# Editing a minibinder against a Zoogloea phosphate ABC transporter substrate-binding protein

The target, a phosphate ABC transporter substrate-binding protein from Zoogloea: MQSSAIRKLIIALACTGACSAAQADVVIVVAANNPVGNMSKDQIAQIFTGKAVAFPDGRKAVPIEQGPTSPTRSEFHVKVTGKDAAQLKAYWSKVIFSGAGQPPREVGSADEMRKAVSSDANAIGYLEKSQIDSSLKVILTP

The starting design, an 81-residue minibinder with three helices: MSLSEEELEREIVKEFFRQIWEEYREEIREAVKKGLSDRIRLFFRYMLSQKVGDLSDEEFEELKKIFLEVVKEELKKDENQ

In silico complex, binder last:
């Protein structure tokens, strides 16, 4: 047990060439049945930084994040929140230590993002345009 | 002096946790002083999630024990100043 967790971390620290499948053209998505219309970049940024907890119509908003090695995540944050990976890590660390909130749930793949967003009418996520299907709708192309 | 493979692996992990300590020393020190163990737990889970995506709760708790050992060691070093 102890050696399993330690070895998982050592392997992760040794991995330097993580395969990226992400392409340009990030889009912000919700479930197709989510009644929200288009949203501004600032409204979406407030949700993904924990400054807003609701869609404009008052319903709870549940942001879903991609993993830290995802190029799509990097593109989303540069275009929408204005934060690179180091700035995002510092931002959430400060939020956690102050007790003001916690970062969004992370998923490990585009398939997991589609499933998470399509299965929850309150979820909001992001994908490459080529990765969406009819279960999702685009609310912003930043 | 002989180092087992397990001792070496554990030391590699502790060195990574010392880097986290060095980067967030003031925040961690303040949280320990105020007894904010839940914030330290959430912070550590977040930092690990940025490196390892599929830890069980049991695996997380084992790594957290090691992290808290590092924090305790580093706090003692600061007190000896």
């Amino acid at each position: 047990m102890q050696s399993s967790a330690i070895r998982k971390l050592i392997i992760a620290l040794a991995c330097t060439g993580a395969c990226s499948a992400a392409q340009a053209d990030v889009v912000i998505v919700v479930a197709a049945n989510n009644p929200v219309g288009n949203m501004s970049k600032d409204q979406i940024a407030q949700i993904f930084t924990g400054k807003a907890v609701a869609f404009p119509d008052g319903r709870k908003a549940v942001p879903i994040e991609q993993g830290p090695t995802s190029p799509t995540r990097s593109e989303f944050h540069v275009k929408v929140t204005g934060k690179d990976a180091a700035q995002l890590k510092a931002y959430w660390s400060k939020v956690i230590f102050s007790g003001a909130g916690q970062p969004p749930r992370e998923v490990g793949s585009a398939d997991e993002m589609r499933k998470a967003v399509s299965s929850d009418a309150n979820a909001i996520g992001y994908l490459e345009k080529s990765q969406i299907d009819s279960s999702l709708k685009v609310i912003l192309t930043p | 002096m002989s180092l087992s493979e397990e001792e070496l692996e554990r030391e590699i992990v502790k060195e990574f946790f010392r880097q986290i300590w060095e980067e967030y020393r003031e925040e961690i020190r303040e949280a320990v002083k105020k007894g904010l163990s839940d914030r330290i737990r959430l912070f550590f889970r977040y930092m690990l999630s940025q490196k390892v995506g599929d830890l069980s709760d049991e695996e997380f708790e084992e790594l957290k024990k090691i992290f808290l050992e590092v924090v305790k060691e580093e706090l003692k070093k600061d007190e000896n100043q």

The site has two main patches. On the target's N-terminal helix, the hydrophobic Ile6, Leu9, Ile10 and Leu13 are covered by binder residues including Val13, Phe16, Phe17 and Leu63, while target Arg7 and Lys8 form salt bridges with binder Glu9 and Glu59. The other patch is the target helix carrying Lys89, Trp92 and Phe97, plus the loop after it. Binder Phe43 and Tyr46 lie along that helix, and binder Arg39 hydrogen-bonds to the backbone at its end.

Every structure and binding outcome here comes from computation, not measurement. Each round edits the incumbent, the best design so far.

## Aromatic side chains at the two patches

Round 1 makes I12E+E23D+Y46E+E62Q, which is predicted to be strongly deleterious. The variant cannot be placed reliably on the target, so only the old contacts offer clues. Binder Tyr46 rests against target Lys89, Trp92, Ile96 and Pro103, a largely nonpolar surface that probably suits glutamate poorly. But binder Ile12 also touches target Ile10, and binder Glu23 pairs with target Lys89, so no single edit can be blamed.

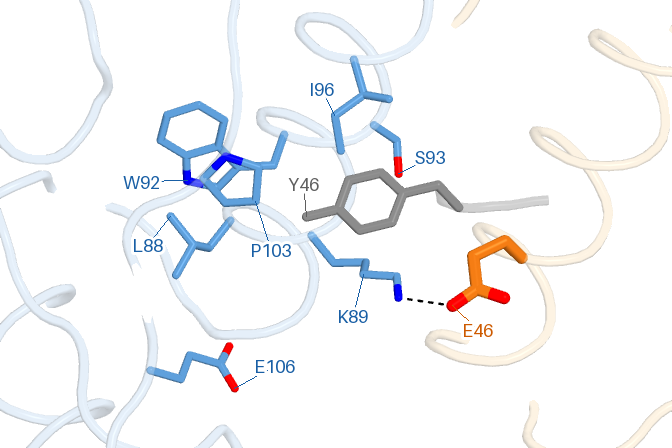
Y46E, with the old side chain in gray, the new one in orange, and target residues including Lys89, Trp92, Ile96 and Pro103 in blue. Only one of the repeated predictions is pictured each time, with dashes for its possible hydrogen bonds; the text goes by what most predictions agree on, which may be fewer bonds.

Round 2 makes F16Y, and the design is predicted to bind more tightly. Tyrosine keeps the ring against target Leu9 and Leu13 and adds a hydroxyl with no evident target partner. Elsewhere, binder Lys51 gains target Ala12 and binder Leu42 loses target Ile96. These contacts do not clearly explain the gain. F16Y is carried forward in the new incumbent.

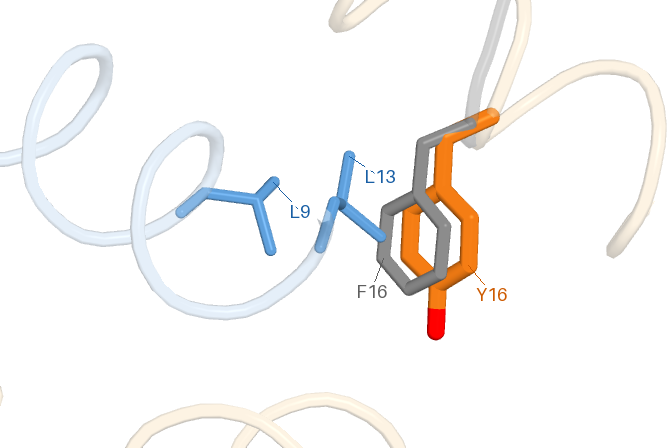
F16Y beside target Leu9 and Leu13.

## Around target Phe97

In round 3, A31L+R39L+M47Q+S49R is computed to be highly unfavorable. Binder Arg39 donates hydrogen bonds to the backbone of target Phe97 and Ser98; a leucine side chain cannot, and retains only the contact with target Gly99. Binder Gln47 gains a hydrogen bond to target Ser93, and binder Arg49 a salt bridge with target Glu106, but these do not rescue the combination.

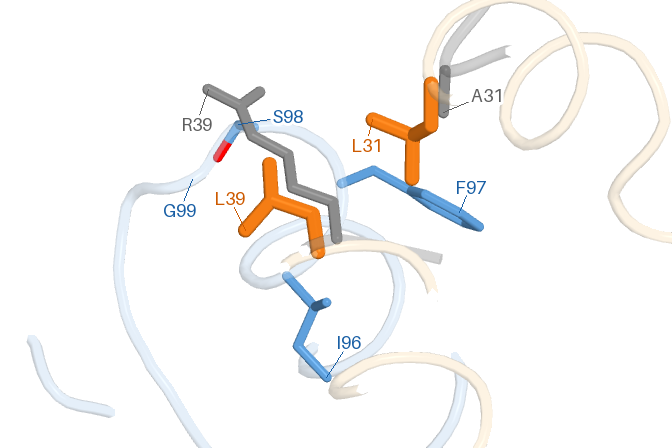
R39L and A31L with target Ile96, Phe97, Ser98 and Gly99.

Round 4 takes A31L alone, and it is expected to hurt. Leucine touches target Phe97 as alanine does, but its neighbors rearrange. Binder Ile28 and Arg39 lose their packing against that ring, while binder Tyr24 reaches it and binder Leu42 reaches target Ile96. A small residue here may leave room for the others to fit.

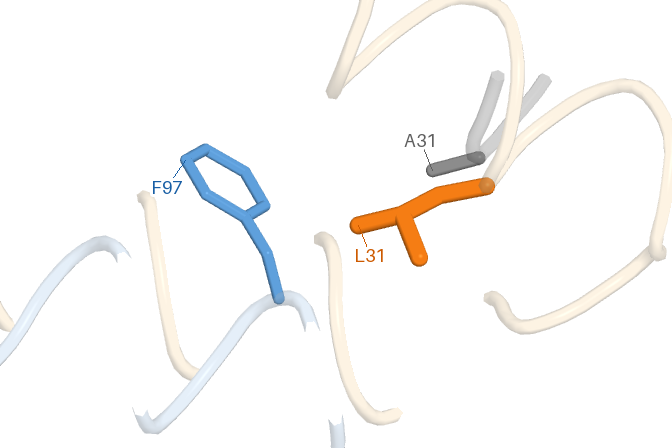
A31L next to target Phe97.

Round 5 brings F17M+I28E+R39A+L63V, and the variant is predicted to bind much more weakly. No dependable complex emerges. In the incumbent, binder Phe17 and Leu63 help cover target Leu9, while binder Ile28 and Arg39 flank target Phe97. The edits thus disturb both patches, putting a charge beside an aromatic ring and removing the arginine's hydrogen-bond donors, with each one's share unknown.

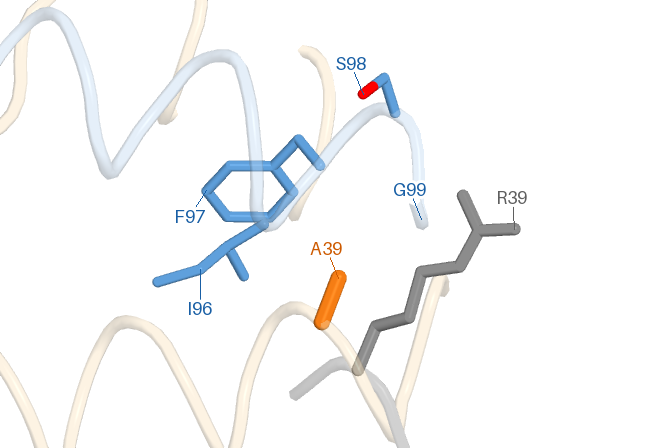
R39A with target Ile96 through Gly99.

## The target's N-terminus and first helix

E6P, in round 6, is predicted to be neutral. Binder Glu6 hydrogen-bonds to the backbone of target Met1 and Gln2, whereas proline only grazes Gln2. Chain ends are often mobile and wet, which may be why these bonds seem worth little. A tie leaves the incumbent in place.

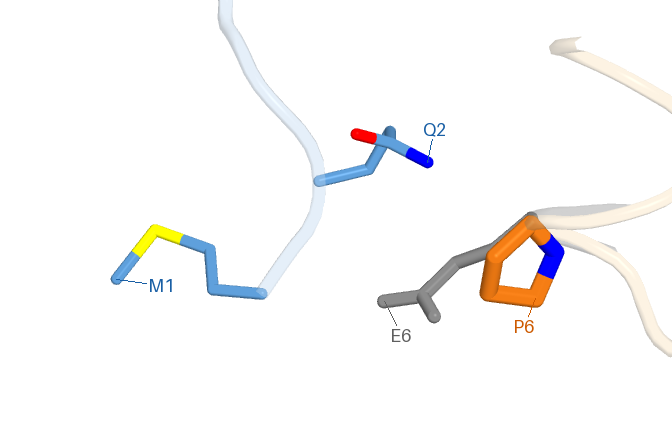
E6P near target Met1 and Gln2.

Round 7 combines E9V+V13T+I28R+K51E and is expected to hurt badly. Binder Val9 cannot keep the salt bridge to target Arg7, and binder Thr13 only skims target Ile6, Leu9 and Ile10. Binder Glu51 pairs with target Lys89 instead of lying against Ala12 and Leu13. Binder Arg28 still meets target Phe97, but binder Ala31 loses that ring and binder Arg39 loses its hydrogen bond to the Phe97 backbone. Any of these could contribute.

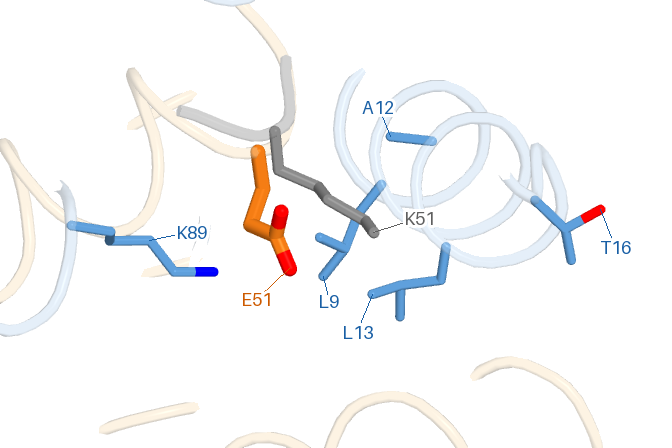
K51E with target Leu9, Ala12, Leu13, Thr16 and Lys89.

Round 8 makes E5V, computed to be neither favorable nor unfavorable. Binder Glu5 only brushes target Arg7, and valine finds no lasting partner, as befits a position on the rim. Binder Glu6 loses its hydrogen bonds to the target's N-terminus, again without evident cost.

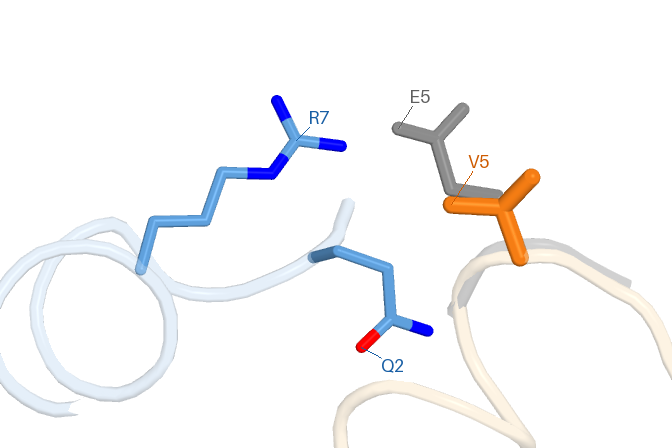
E5V near target Gln2 and Arg7.

In round 9, E6D+F43H+L48E+E59Y is predicted to be severely deleterious. How this variant would sit is uncertain. In the incumbent, binder Phe43 lies against target Ser93 and Phe97, and binder Leu48 against target Leu9; both become more polar. Binder Glu59 hydrogen-bonds to target Ser4 and makes a salt bridge with target Lys8, which uncharged tyrosine cannot reproduce. Lost hydrophobic cover and lost charge pairing are both plausible causes.

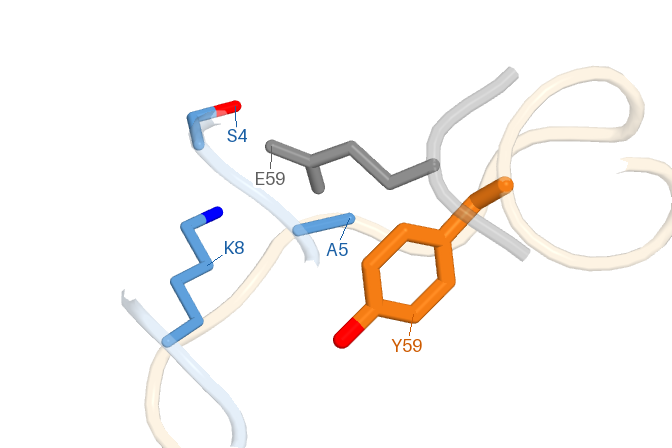
E59Y with target Ser4, Ala5 and Lys8, the variant overlaid on the earlier design's pose.

Round 10 tries V13A, which is expected to make little difference. Valine sits among target Ile6, Leu9 and Ile10, while alanine scarcely reaches the first two. Binder Leu48 and Leu63 also lose target Leu9, though binder Leu42 gains target Ile96. The contacts would suggest a penalty and do not explain its absence.

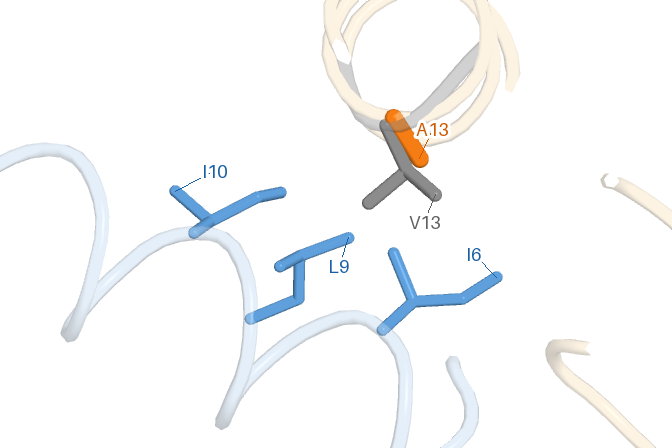
V13A facing target Ile6, Leu9 and Ile10.

With L63P in round 11, the design is predicted to bind about as tightly as the incumbent. Proline keeps target Ala5 and Ile6 but loses Leu9. Binder Ile12 gains target Ile10 and binder Leu55 gains target Ala5, perhaps compensating. Proline usually strains a helix, so a neutral prediction for binding is no assurance about folding.

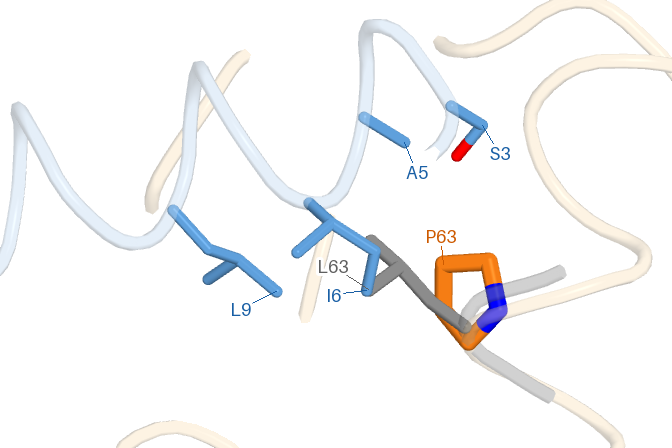
L63P with target Ser3, Ala5, Ile6 and Leu9.

## Along both target helices

Round 12 makes E27Q, and the edit is predicted to be neutral. Glutamate and glutamine both lean on target Phe97. They are nearly the same shape, so this contact apparently does not need the charge.

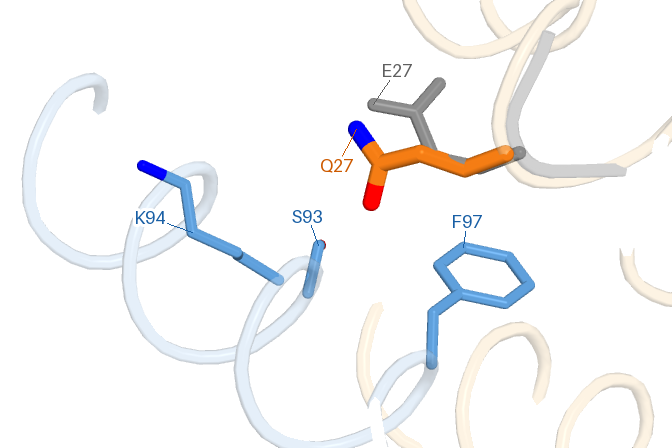
E27Q beside target Ser93, Lys94 and Phe97.

Round 13 joins E5W+V13F+Y16L+R39M, a set computed to be very unfavorable. There is no trustworthy model of its complex. Phenylalanine at binder position 13 might crowd target Ile6, Leu9 and Ile10, and leucine at 16 removes the ring over target Leu9 and Leu13. Methionine at 39 cannot supply arginine's hydrogen bonds. This round cannot separate those possibilities.

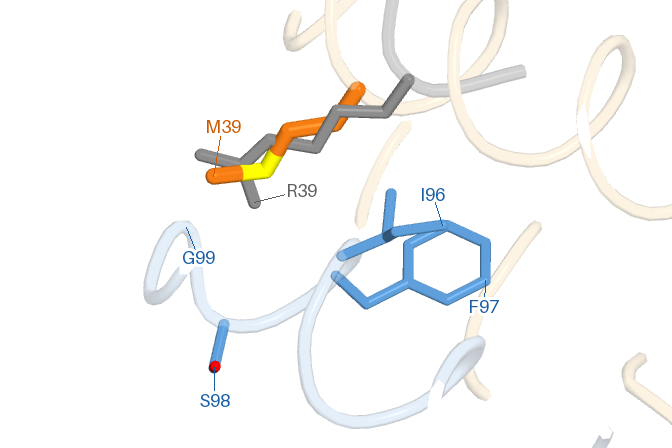
R39M with target Ile96, Phe97, Ser98 and Gly99.

Round 14 isolates E5W, which is expected neither to help nor to hurt. Glutamate's glancing contact with target Arg7 disappears, and tryptophan settles on nothing, just as valine did. Hydrophobic bulk seems to earn nothing without a surface to cover, and this edit alone does not account for round 13.

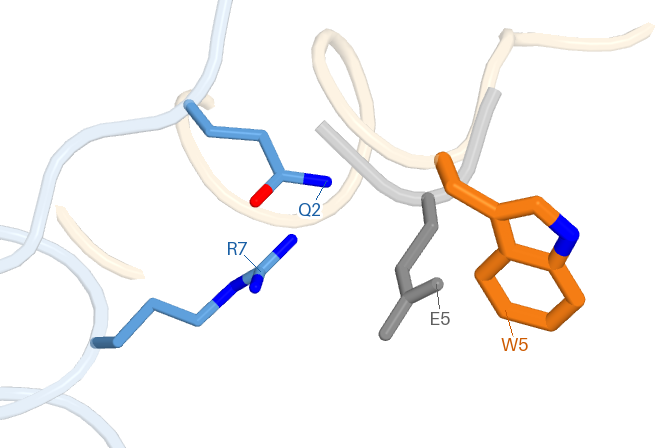
E5W near target Gln2 and Arg7.

In round 15, K51Q is computed to be about neutral. Binder Lys51 lies against target Ala12 and Leu13. Glutamine keeps the Leu13 contact and hydrogen-bonds to the Ala12 backbone instead. A new hydrogen bond must replace bonds to water, so the exchange may simply break even.

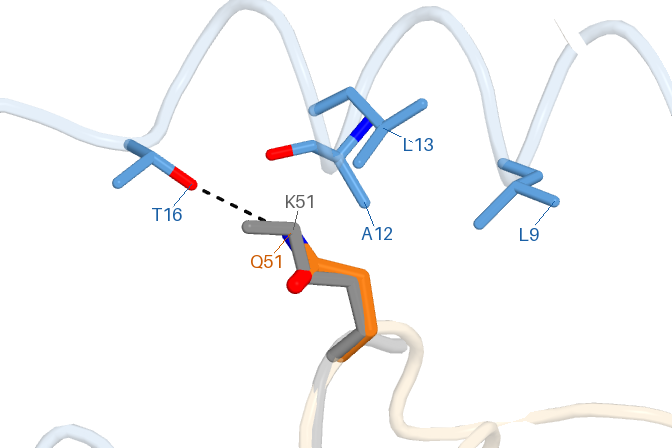
K51Q with target Leu9, Ala12, Leu13 and Thr16.

Round 16 makes E9I, and predicted binding is essentially unchanged. Isoleucine gives up the salt bridge to target Arg7, keeps target Ile10 and adds target Gln2. Binder Ile12, Tyr24 and Leu42 also pick up contacts. Either the salt bridge contributes little or the added packing offsets its loss.

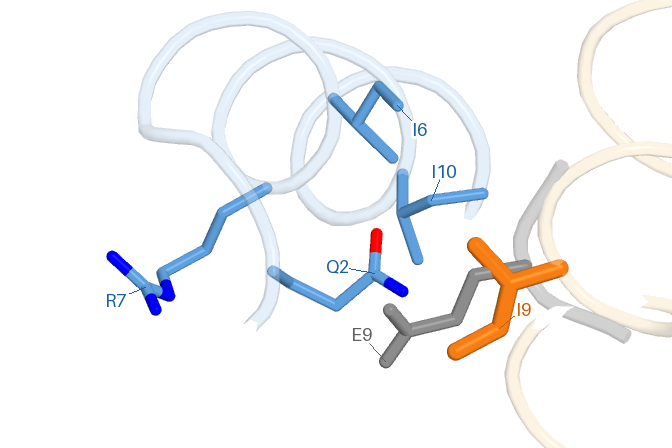
E9I with target Gln2, Ile6, Arg7 and Ile10.

Round 17 tests R39M alone, and the design is predicted to bind far more weakly. Methionine nestles against target Ile96 and Phe97, but the hydrogen bonds to the backbone of target Phe97 and Ser98 are gone. The C-terminal end of a helix exposes carbonyl oxygens, which suit arginine's positive, hydrogen-donating tip. Losing that match is the likely cause, and it fits the large predicted losses in the combinations carrying leucine, alanine or methionine here.

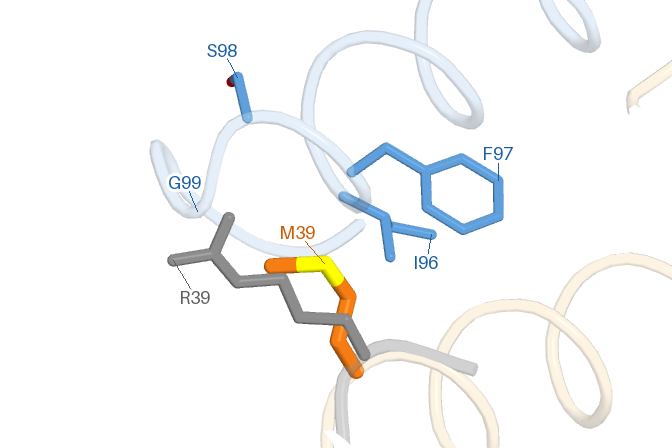
R39M beside target Ile96 through Gly99.

Round 18 makes E26D+E27D+L36Y+K51Q, which is predicted to be beneficial. Binder positions 26 and 36 have no persistent target contact before or after. Binder Asp27 stays against target Phe97, and binder Gln51 again hydrogen-bonds to the backbone of target Ala12. Binder Ile12 and Leu42 gain target Ile10 and Ile96, respectively. K51Q alone is predicted to be neutral, so the gain presumably involves the other edits or their combination, but the contacts do not say how. All four edits join F16Y in the new incumbent.

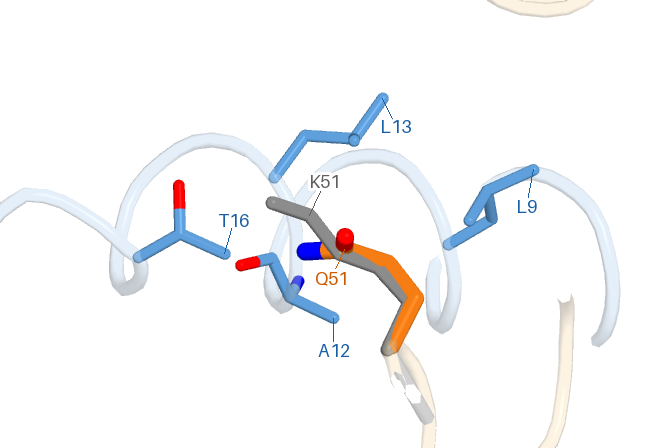
K51Q beside target Leu9, Ala12, Leu13 and Thr16.

Round 19 applies E9L+D27L+E62Q+I66Q, together computed to be neutral. Binder Leu9 keeps target Ile10 without the salt bridge to target Arg7, and binder Leu27 reaches target Lys94 as well as Phe97. Binder position 62 trades a hydrogen bond to target Ser3 for contact with target Gln2. Binder Gln66 hardly reaches target Ile6, and binder Ile12 loses target Ile10. These changes may be individually small or may cancel, and the incumbent stays.

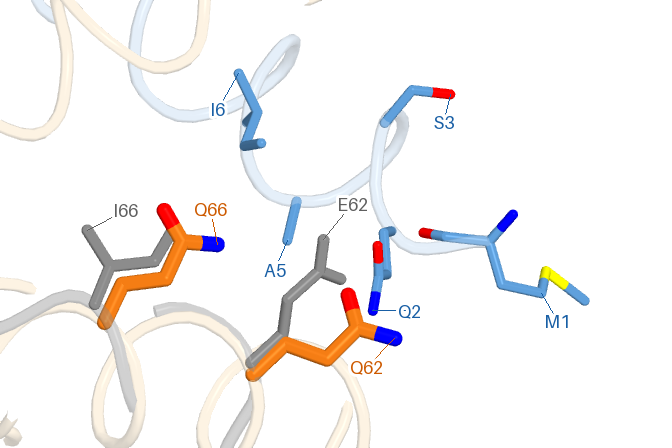
E62Q and I66Q with target Met1, Gln2, Ser3, Ala5 and Ile6.

## The whole interface

The best design overall carries F16Y+E26D+E27D+L36Y+K51Q. It is predicted to bind much more tightly than the starting design, with a confidently modelled interface.

Its sequence: MSLSEEELEREIVKEYFRQIWEEYRDDIREAVKKGYSDRIRLFFRYMLSQQVGDLSDEEFEELKKIFLEVVKEELKKDENQ

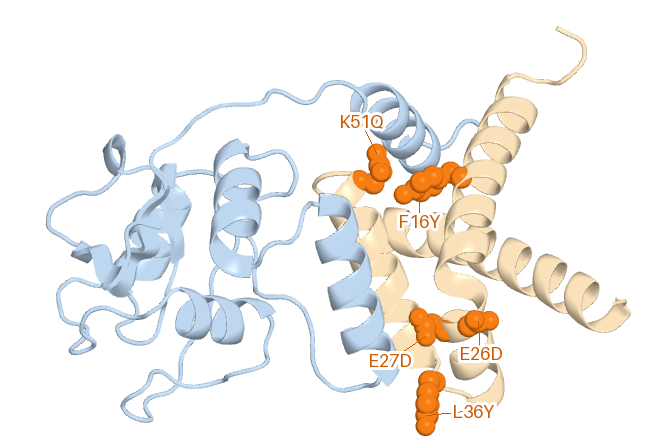
The whole final complex, with the target in pale blue, the binder in pale orange, and side chains that differ from the start as orange spheres.

Most clearly, the predictions favor arginine at binder position 39, donating hydrogen bonds to the backbone of target Phe97 and Ser98. Beside the Phe97 ring they prefer small alanine to leucine at binder position 31. Binder Ile28, Phe43 and Tyr46 supply hydrophobic and aromatic cover for this patch, although the case for keeping them rests on contacts and combined edits.

On the target's N-terminal helix, the predictions favor tyrosine over phenylalanine at binder position 16, against target Leu9 and Leu13. The best design also keeps nonpolar binder Phe17 and Leu48 on target Leu9, and acidic binder Glu59 opposite target Lys8. Binder Asp26, Asp27, Tyr36 and Gln51 are supported only as a group, while binder positions 5, 6, 9, 13 and 63 tolerate the single edits tried.

The predictions argue against trading binder Arg39's hydrogen bonds for hydrophobic contact, adding bulk at binder position 31, and making several edits at once that put polar or charged side chains over the target's nonpolar surfaces.